# Design review: an antibody Fv against a DUF3781 protein

The starting design was an antibody Fv modelled against the N-terminal helical region of a DUF3781 domain-containing protein from the Terrabacteria group. All structures and outcomes here were computed, and none was checked by experiment.

Target: MNIGDFLNRKLWENDMMSDRVILIDNIDEIHTTEMGADRIRRNLKLENVDVVEYCKDKIMDENCHIYRQGKNWYCEIDSVKITVNYYSYTIITAHIIK

Starting design: VH: QVQLVQSGAEVKKPGSSVKVSCKASGYGVDYFLISWVRQAPGQGLEYLGIIALYDGEANYNEKFKGRVTITADKSTSTAYMELSSLRSEDTAVYYCARVQLFPGDTTVNLEVWGQGTMVTVSS VL: DVVMTQSPLSLPVTLGQPASISCRSSQSLDPNSPNTGLYWFQQRPGQSPRRLIYKFSNRSSGVPDRFSGSGSGTDFTLKISRVEAEDVGVYYCMQSNDDSVTFGQGTKLEIK

The two are predicted to dock like this:
């Protein structure tokens, strides 16, 4: 592996690890609005489930890919994409990726 | 407030090995990249290799591959450089230096330097 | 490997006068590649090197604005607009690309 490939990979790994560490360290700050909870429930076809706890469990899974884009974290796992506002820790939306 | 503090000077005999340490401190220290560079007395600078502290993965200058070993101890935020089969031409000051990566700069950019460690190889 | 050649190797300068140090690379260096860079370091007597210029022309934090880097392709220049006593030392250019990290041989700046 040449120097450029090595450093490009390290940059990507560092960014990923930092975003995950920050979000996981603040997992208890995650919340949503009444409208947000209704939207997530519809999008993910969830019934009789605490939407916030469902999303927290998905985010904490070690296979969840967490990255930042603009003002949001995007958390992708098991064909689910969860969007969390970076400043407020509000779950903006979640949906199934196809 | 990034600091790199290196181990003390060493005097070695030809054929032996030397291991120099570089203790890093500062915000985000677990994610530091540490490079090693040497300078023979009255001479220029020569790159040896680089290591990531968080996973211990290293990349080497091909000229030194086989003689230099770069390692890290994450629990102490310390990088090490070991040079084996020492010769008189290995007499130099050995520096560690931090590399900081961002999208526009994924190079060995040597942002912050340690104080240097003099290694003298003599019979 | 990319060979970096500096000139002059010795540069005596009168205080308050400008100084110019040249660095030539054996290959063209692409300033638009994130994996390619051209750097200038200052090493004062008895001290570790200090980075002055990164990625061709950007001054590092704390470096006075009398230092500037310029050039393109294979020809690069470090300029000091008004040399001060504290500028005594050896100056190195360096390139970092996908394959290698190589330094120039150094330019010793001295006050006449």
């Amino acid at each position: 592996m040449n120097i450029g490939d090595f450093l490009n990979r390290k940059l990507w790994e560092n960014d990923m690890m930092s975003d995950r560490v920050i979000l996981i360290d603040n997992i208890d700050e995650i919340h949503t609005t009444e409208m947000g909870a209704d939207r997530i429930r519809r999008n993910l076809k969830l019934e009789n489930v605490d939407v916030v706890e469902y999303c927290k469990d998905k985010i904490m899974d070690e296979n969840c890919h967490i990255y930042r884009q603009g003002k949001n974290w995007y958390c992708e796992i098991d064909s689910v994409k969860i969007t969390v506002n970076y400043y407020s820790y509000t779950i903006i939306t979640a949906h199934i990726i196809k | 407030q990034v600091q790199l503090v290196q181990s003390g000077a060493e005097v070695k005999k030809p054929g032996s090995s030397v291991k120099v340490s570089c203790k890093a401190s500062g915000y985000g220290v677990d994610y530091f990249l540490i490079s090693w560079v040497r300078q023979a007395p009255g001479q220029g600078l020569e790159y040896l290799g680089i290591i990531a502290l968080y996973d211990g993965e290293a990349n080497y200058n091909e000229k030194f591959k086989g003689r230099v070993t770069i390692t890290a101890d994450k629990s102490t935020s310390t990088a090490y450089m070991e040079l084996s089969s020492l010769r008189s031409e290995d007499t130099a000051v050995y520096y560690c230096a931090r590399v900081q990566l961002f999208p526009g700069d994924t190079t060995v950019n040597l942002e912050v330097w340690g104080q240097g460690t003099m290694v003298t190889v003599s019979s | 490997d990319v060979v970096m050649t500096q000139s002059p190797l010795s540069l005596p300068v009168t205080l308050g006068q400008p100084a110019s140090i040249s660095c030539r690379s054996s290959q063209s260096l692409d300033p638009n590649s994130p994996n390619t860079g051209l750097y200038w370091f200052q090493q004062r007597p008895g001290q570790s090197p200090r980075r002055l210029i990164y990625k061709f022309s950007n001054r590092s934090s704390g470096v006075p604005d009398r230092f500037s880097g310029s050039g393109s392709g294979t020809d690069f220049t470090l300029k000091i607009s008004r040399v001060e006593a504290e500028d005594v030392g050896v100056y190195y250019c360096m390139q970092s690309n996908d394959d290698s990290v190589t330094f120039g041989q150094g330019t010793k700046l001295e006050i006449k």

Antibody residues are marked HC (heavy chain) or LC (light chain) and numbered sequentially along each chain; unmarked residues belong to the target.

HC Leu101 lay against Leu7, Lys10 and Leu11, while HC Ile50 covered Phe6. HC Asp55 formed a salt bridge with Lys10, and HC Glu57 with both Arg9 and Lys10. LC Asp98 made backbone-to-backbone hydrogen bonds with Ile3 and Gly4.

## 1. HC p.Phe102Arg, HC p.Pro103Phe and LC p.Asp99Tyr

These replacements were predicted to strengthen binding and became the baseline. Both original CDR-H3 residues had only grazed Leu11. HC Arg102 now formed a salt bridge with Glu29 and rested on Tyr89, while HC Phe103 nestled among Leu11, Trp12, Ile22, Arg68, Trp73, Tyr86 and Tyr87. LC Tyr99 packed against Asn2. Charge pairing and filling an aromatic pocket probably both helped, although their contributions were not separated.

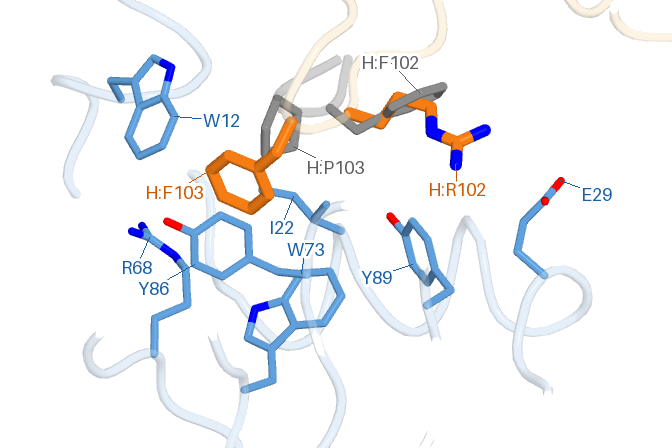
HC p.Pro103Phe and HC p.Phe102Arg near Trp12, Glu29, Trp73 and Tyr89, with the old binder laid onto the new pose (old side chains gray, new orange, target residues blue). Here and below, any dashes link polar atoms that lie close in one sampled model; the description keeps to bonds found in a majority of the models.

## 2. HC p.Leu101Ile and HC p.Arg102Phe

Predicted affinity decreased, so the baseline stayed. HC Ile101 kept leucine's three partners. HC Phe102 lay against Asn26 and Tyr89 but could not pair with Glu29, and HC Phe103 lost Ile22 and Arg68. The missing salt bridge and looser pocket packing were both plausible causes.

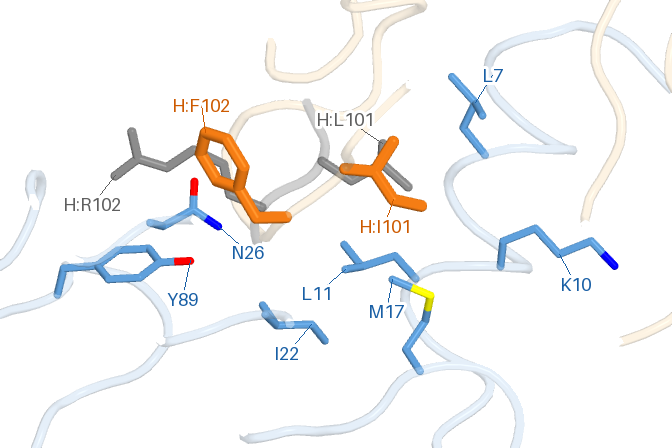
HC p.Leu101Ile and HC p.Arg102Phe with Leu7, Lys10, Leu11, Asn26 and Tyr89.

## 3. HC p.Tyr27Glu, HC p.Ile50Thr and HC p.Tyr54Phe

This set was predicted to be harmless but no improvement, and was not kept. In the baseline, HC Tyr27 hydrogen-bonded to Arg20 and touched Val21 and Ile24; glutamate instead formed a salt bridge with Arg20. HC Thr50 still met Phe6, while HC Phe54 lacked tyrosine's contact with Met16. The new charge pair may have offset the lost packing.

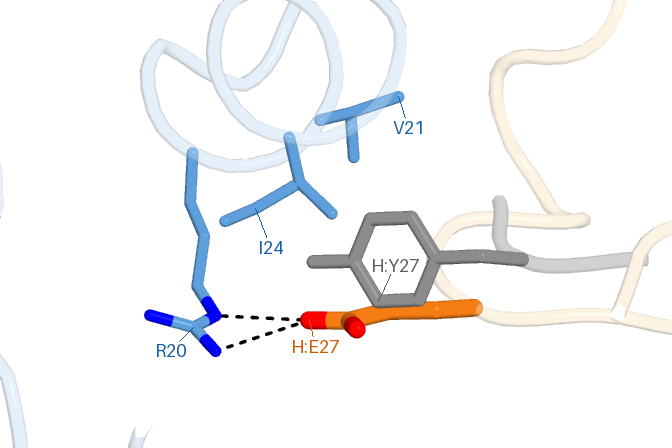
HC p.Tyr27Glu with Arg20, Val21 and Ile24.

## 4. HC p.Tyr54Glu, HC p.Arg102Leu and LC p.Tyr99Val

The variant was expected to hurt binding and was dropped. HC Leu102, like phenylalanine, reached Asn26 and Tyr89 without offering Glu29 a counter-charge. HC Glu54 gave up Met16, and LC Val99 gave up Asn2. Any of these losses could have contributed.

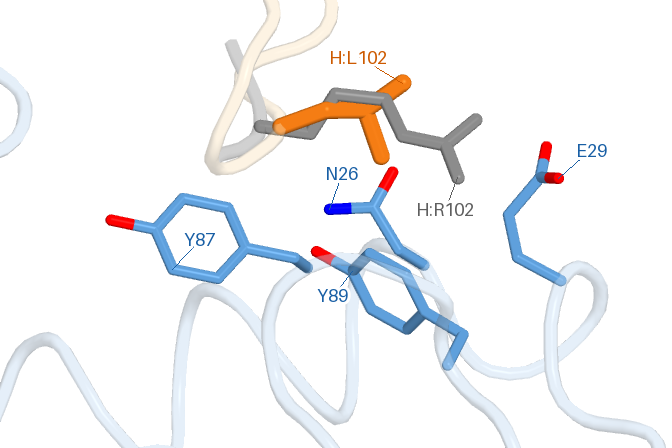
HC p.Arg102Leu with Asn26, Glu29, Tyr87 and Tyr89.

## 5. HC p.Arg102Glu, HC p.Phe103Pro and LC p.Tyr99Asp

Binding was predicted to weaken, leaving the baseline in place. HC Glu102 and HC Pro103 merely brushed Leu11, and LC Asp99 hardly reached Asn2 or Ile3. The pose shifted, and HC Tyr27 lost Arg20, Val21 and Ile24. Vacating the pocket and turning Glu29's partner into an acid probably undermined the CDR-H3 anchor.

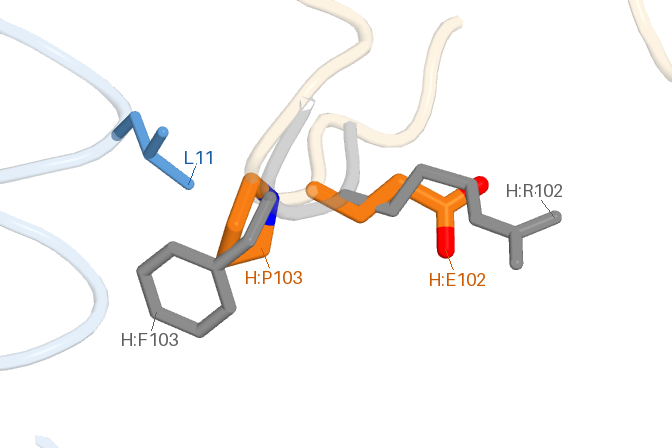
HC p.Phe103Pro and HC p.Arg102Glu near Leu11, with the old binder superimposed on the new pose.

## 6. HC p.Phe32Trp and HC p.Tyr54Lys

Predicted affinity increased, and both replacements joined the baseline. HC Lys54 retained Met16 and added Asp15; a positive side chain may have suited this acidic neighbour, though no salt bridge appeared. Neither aromatic residue at HC 32 contacted the target steadily, but adjacent HC Tyr31 gained Ser18, so an indirect effect was possible.

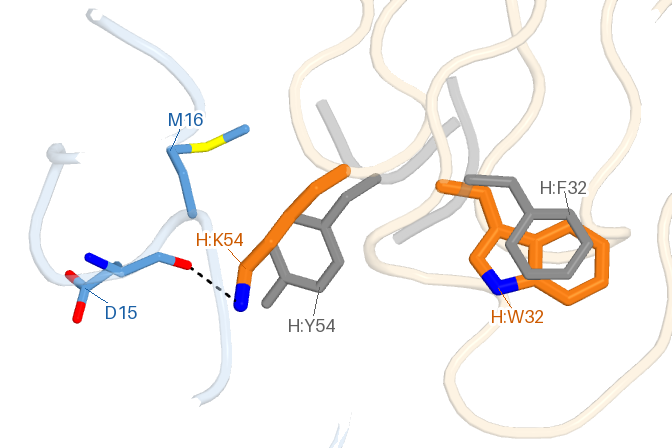
HC p.Tyr54Lys and HC p.Phe32Trp with Asp15 and Met16.

## 7. HC p.Arg102Tyr, LC p.Asn35Leu and LC p.Asp98Ser

This combination was predicted to weaken binding sharply and was discarded. HC Tyr102 lost both Glu29 and Tyr89, only skimming Leu11, and HC Tyr27 let go of Arg20. LC Leu35 gained packing against Gly4, and LC Ser98 lost such packing but preserved both backbone hydrogen bonds. The heavy-chain losses therefore seemed the likelier cause.

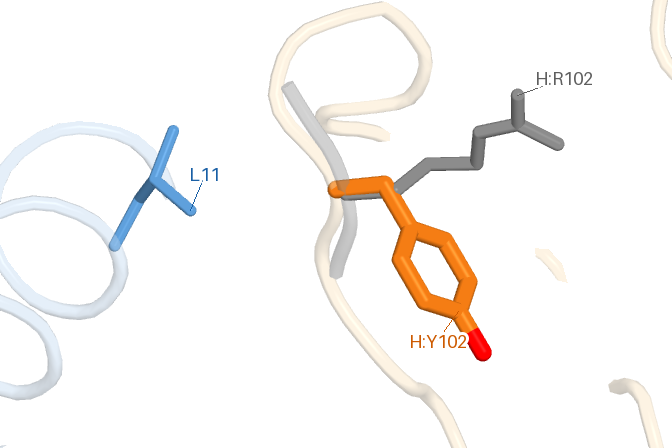
HC p.Arg102Tyr near Leu11, with the old binder overlaid on the new pose.

## 8. HC p.Gly28Ile and LC p.Asp98Met

The pair was predicted to be harmful and was not adopted. HC Ile28 packed against Val21, which glycine had scarcely reached, and LC Met98 maintained the backbone bonds to Ile3 and Gly4. HC Tyr27 lost packing against Arg20, but contacts were mostly gained and did not explain the decline.

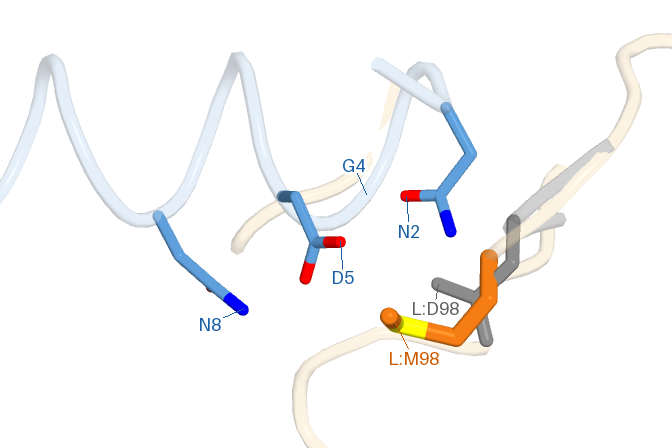
LC p.Asp98Met with Asn2, Gly4, Asp5 and Asn8.

## 9. HC p.Glu111Ser, LC p.Asn35Ser and LC p.Asp98Asn

Together these were expected to help binding, and they formed the new baseline. Neither serine made a lasting target contact, and LC Asn98 held Ile3 and Gly4 as aspartate had. Elsewhere, HC Arg102 gained a hydrogen bond to Asn26. Removing two negative charges may have eased repulsion from acidic target residues, but contacts at the replaced positions gave no direct explanation.

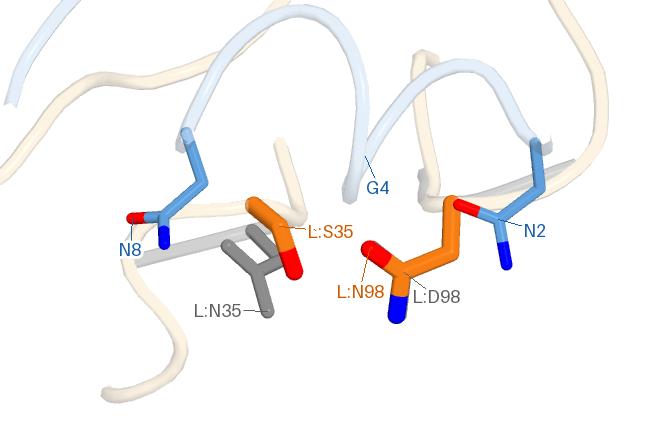
LC p.Asp98Asn and LC p.Asn35Ser with Asn2, Gly4 and Asn8.

## 10. HC p.Tyr31Ile, HC p.Val108Pro and LC p.Tyr99Val

Predicted affinity fell, and the baseline stood. HC Tyr31 had spanned Met16, Met17, Ser18 and Val21; the shorter isoleucine missed both methionines. HC Lys54 also lost Asp15 and Met16, and LC Val99 only grazed Asn2. New packing between HC Pro108 and Ile3 apparently did not compensate.

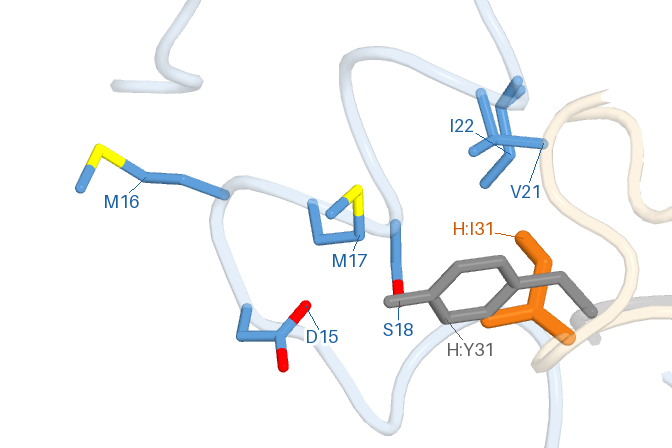
HC p.Tyr31Ile with Met16, Met17, Ser18 and Val21.

## 11. HC p.Tyr31Val, HC p.Arg102Leu and HC p.Val108Ser

A large decrease in predicted affinity ruled this variant out. HC Val31 fell short of Met16 and Met17, and HC Lys54 again disengaged. HC Leu102 forfeited the Glu29 salt bridge and Asn26 hydrogen bond, while HC Ser108 remained as peripheral as valine. Weakening two separate patches could explain the size of the drop.

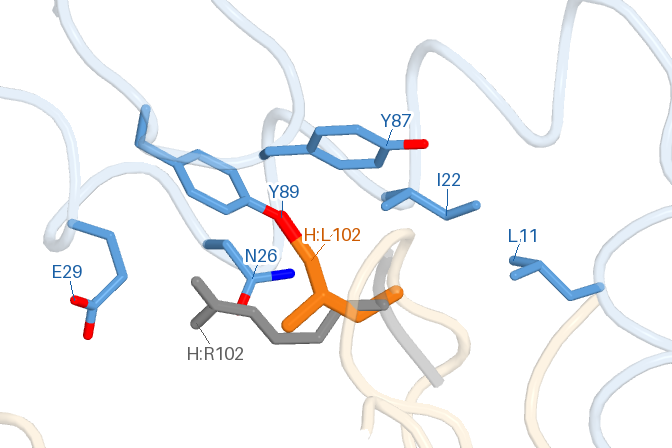
HC p.Arg102Leu with Leu11, Ile22, Asn26, Glu29 and Tyr89.

## 12. HC p.Asn59Tyr and LC p.Val101Lys

These replacements were expected to hurt and were left behind. HC Tyr59 contacted Ile3 and Phe6 but lacked asparagine's hydrogen bond to the Met1 backbone. LC Lys101 pressed against Ile3, which valine had only brushed. Losing the bond, or bringing a charge beside a nonpolar residue, may have outweighed the extra packing.

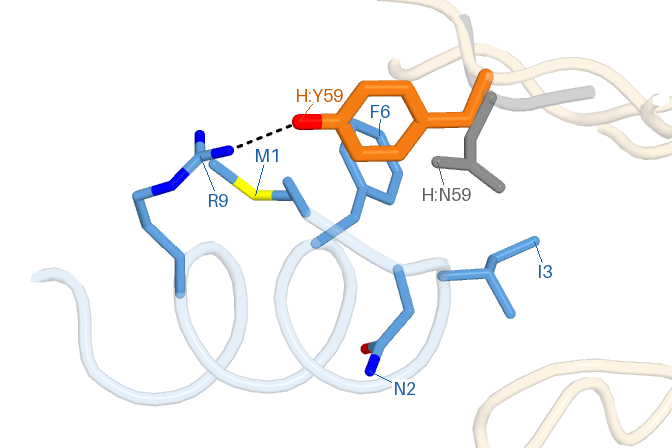
HC p.Asn59Tyr with Met1, Ile3 and Phe6.

## 13. HC p.Gly28Ser, HC p.Glu57Tyr and LC p.Tyr99Arg

The set was predicted to weaken binding and was not retained. HC Tyr57 surrendered glutamate's salt bridges with Arg9 and Lys10, and its ring barely met Phe6. LC Arg99 lost Asn2, while HC Ser28 stayed marginal to Val21. Losing the charge pairs at this basic patch was a likely contributor.

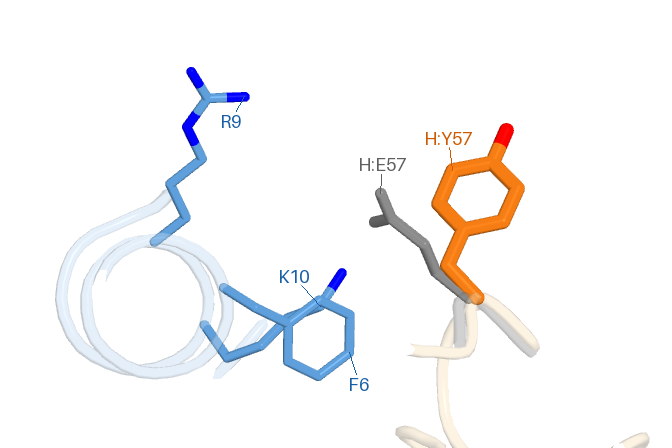
HC p.Glu57Tyr with Phe6, Arg9 and Lys10.

## 14. HC p.Gln100Lys and HC p.Thr107Trp

Predicted affinity decreased, and neither replacement was kept. HC Gln100 had hydrogen-bonded to Asp25; lysine bonded to its backbone, forming no salt bridge despite the opposite charges. HC Trp107, like threonine, hardly touched Leu7. The cost may have arisen nearby, where hydrogen bonds from HC Arg102 to Asn26 and from LC Tyr54 to Glu29 disappeared.

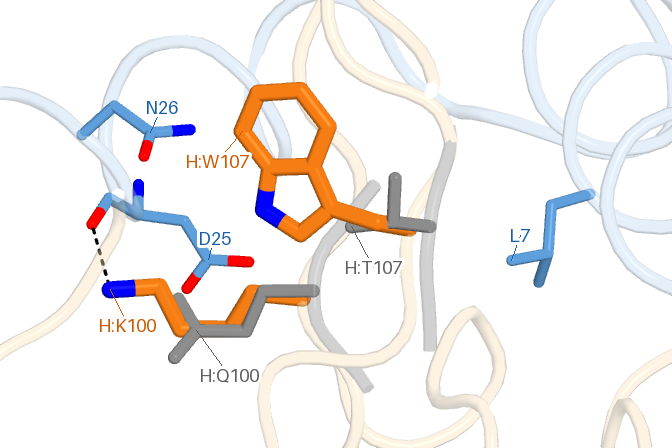
HC p.Gln100Lys and HC p.Thr107Trp with Leu7, Asp25 and Asn26.

## 15. HC p.Phe103Pro, HC p.Thr106Tyr and LC p.Tyr99Val

This variant was predicted to be very harmful and was set aside. Of the pocket that phenylalanine had occupied, HC Pro103 reached only Tyr86 and Tyr87. LC Val99 largely lost Asn2. HC Tyr106 added Leu7 and Asn8 to threonine's contact with Leu11, but wider coverage of that helix apparently could not make up for the losses.

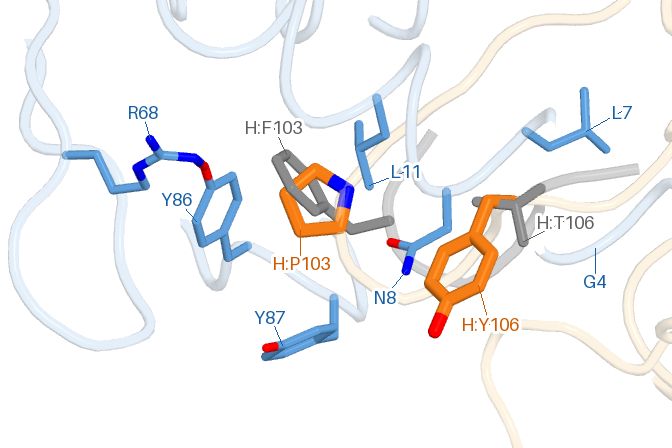
HC p.Phe103Pro and HC p.Thr106Tyr with Leu7, Asn8, Leu11, Tyr86 and Tyr87.

## Final design and target preferences

The best design was variant 9, which also carried the replacements from variants 1 and 6. Its predicted binding was far stronger than the starting design's, and its interface was modelled with confidence.

Final design: VH: QVQLVQSGAEVKKPGSSVKVSCKASGYGVDYWLISWVRQAPGQGLEYLGIIALKDGEANYNEKFKGRVTITADKSTSTAYMELSSLRSEDTAVYYCARVQLRFGDTTVNLSVWGQGTMVTVSS VL: DVVMTQSPLSLPVTLGQPASISCRSSQSLDPNSPSTGLYWFQQRPGQSPRRLIYKFSNRSSGVPDRFSGSGSGTDFTLKISRVEAEDVGVYYCMQSNNYSVTFGQGTKLEIK

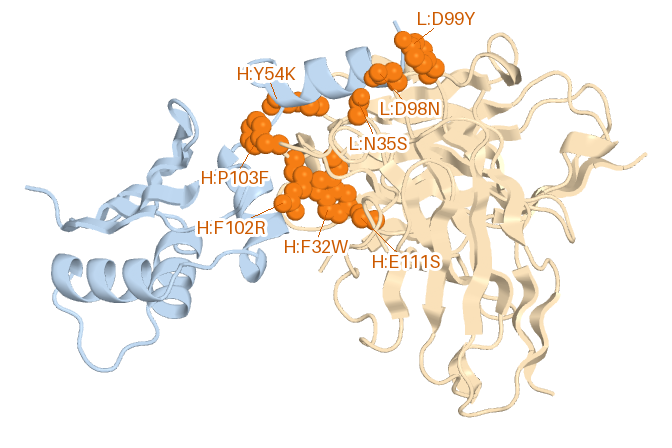
The final complex, with the target pale blue, the binder pale orange and side chains differing from the start as orange spheres.

The predictions favored a CDR-H3 anchor with phenylalanine at HC 103 filling the aromatic pocket and arginine at HC 102 engaging Glu29 and Asn26. Around it, they favored tyrosine at HC 31 across Met16 and Met17, lysine at HC 54 beside Asp15, an acid at HC 57 facing Arg9 and Lys10, and hydrogen-bonding amides at HC 59 and HC 100. At the target's N-terminus, the preferred design placed LC Tyr99 on Asn2 and a neutral asparagine at LC 98, whose backbone bonds survived every side chain tried.

The predictions argued against proline at HC 103, neutral or acidic residues at HC 102, smaller side chains at HC 31, and exchanging polar bonds for bulk. Because every variant combined replacements, these preferences for individual positions remained inferences.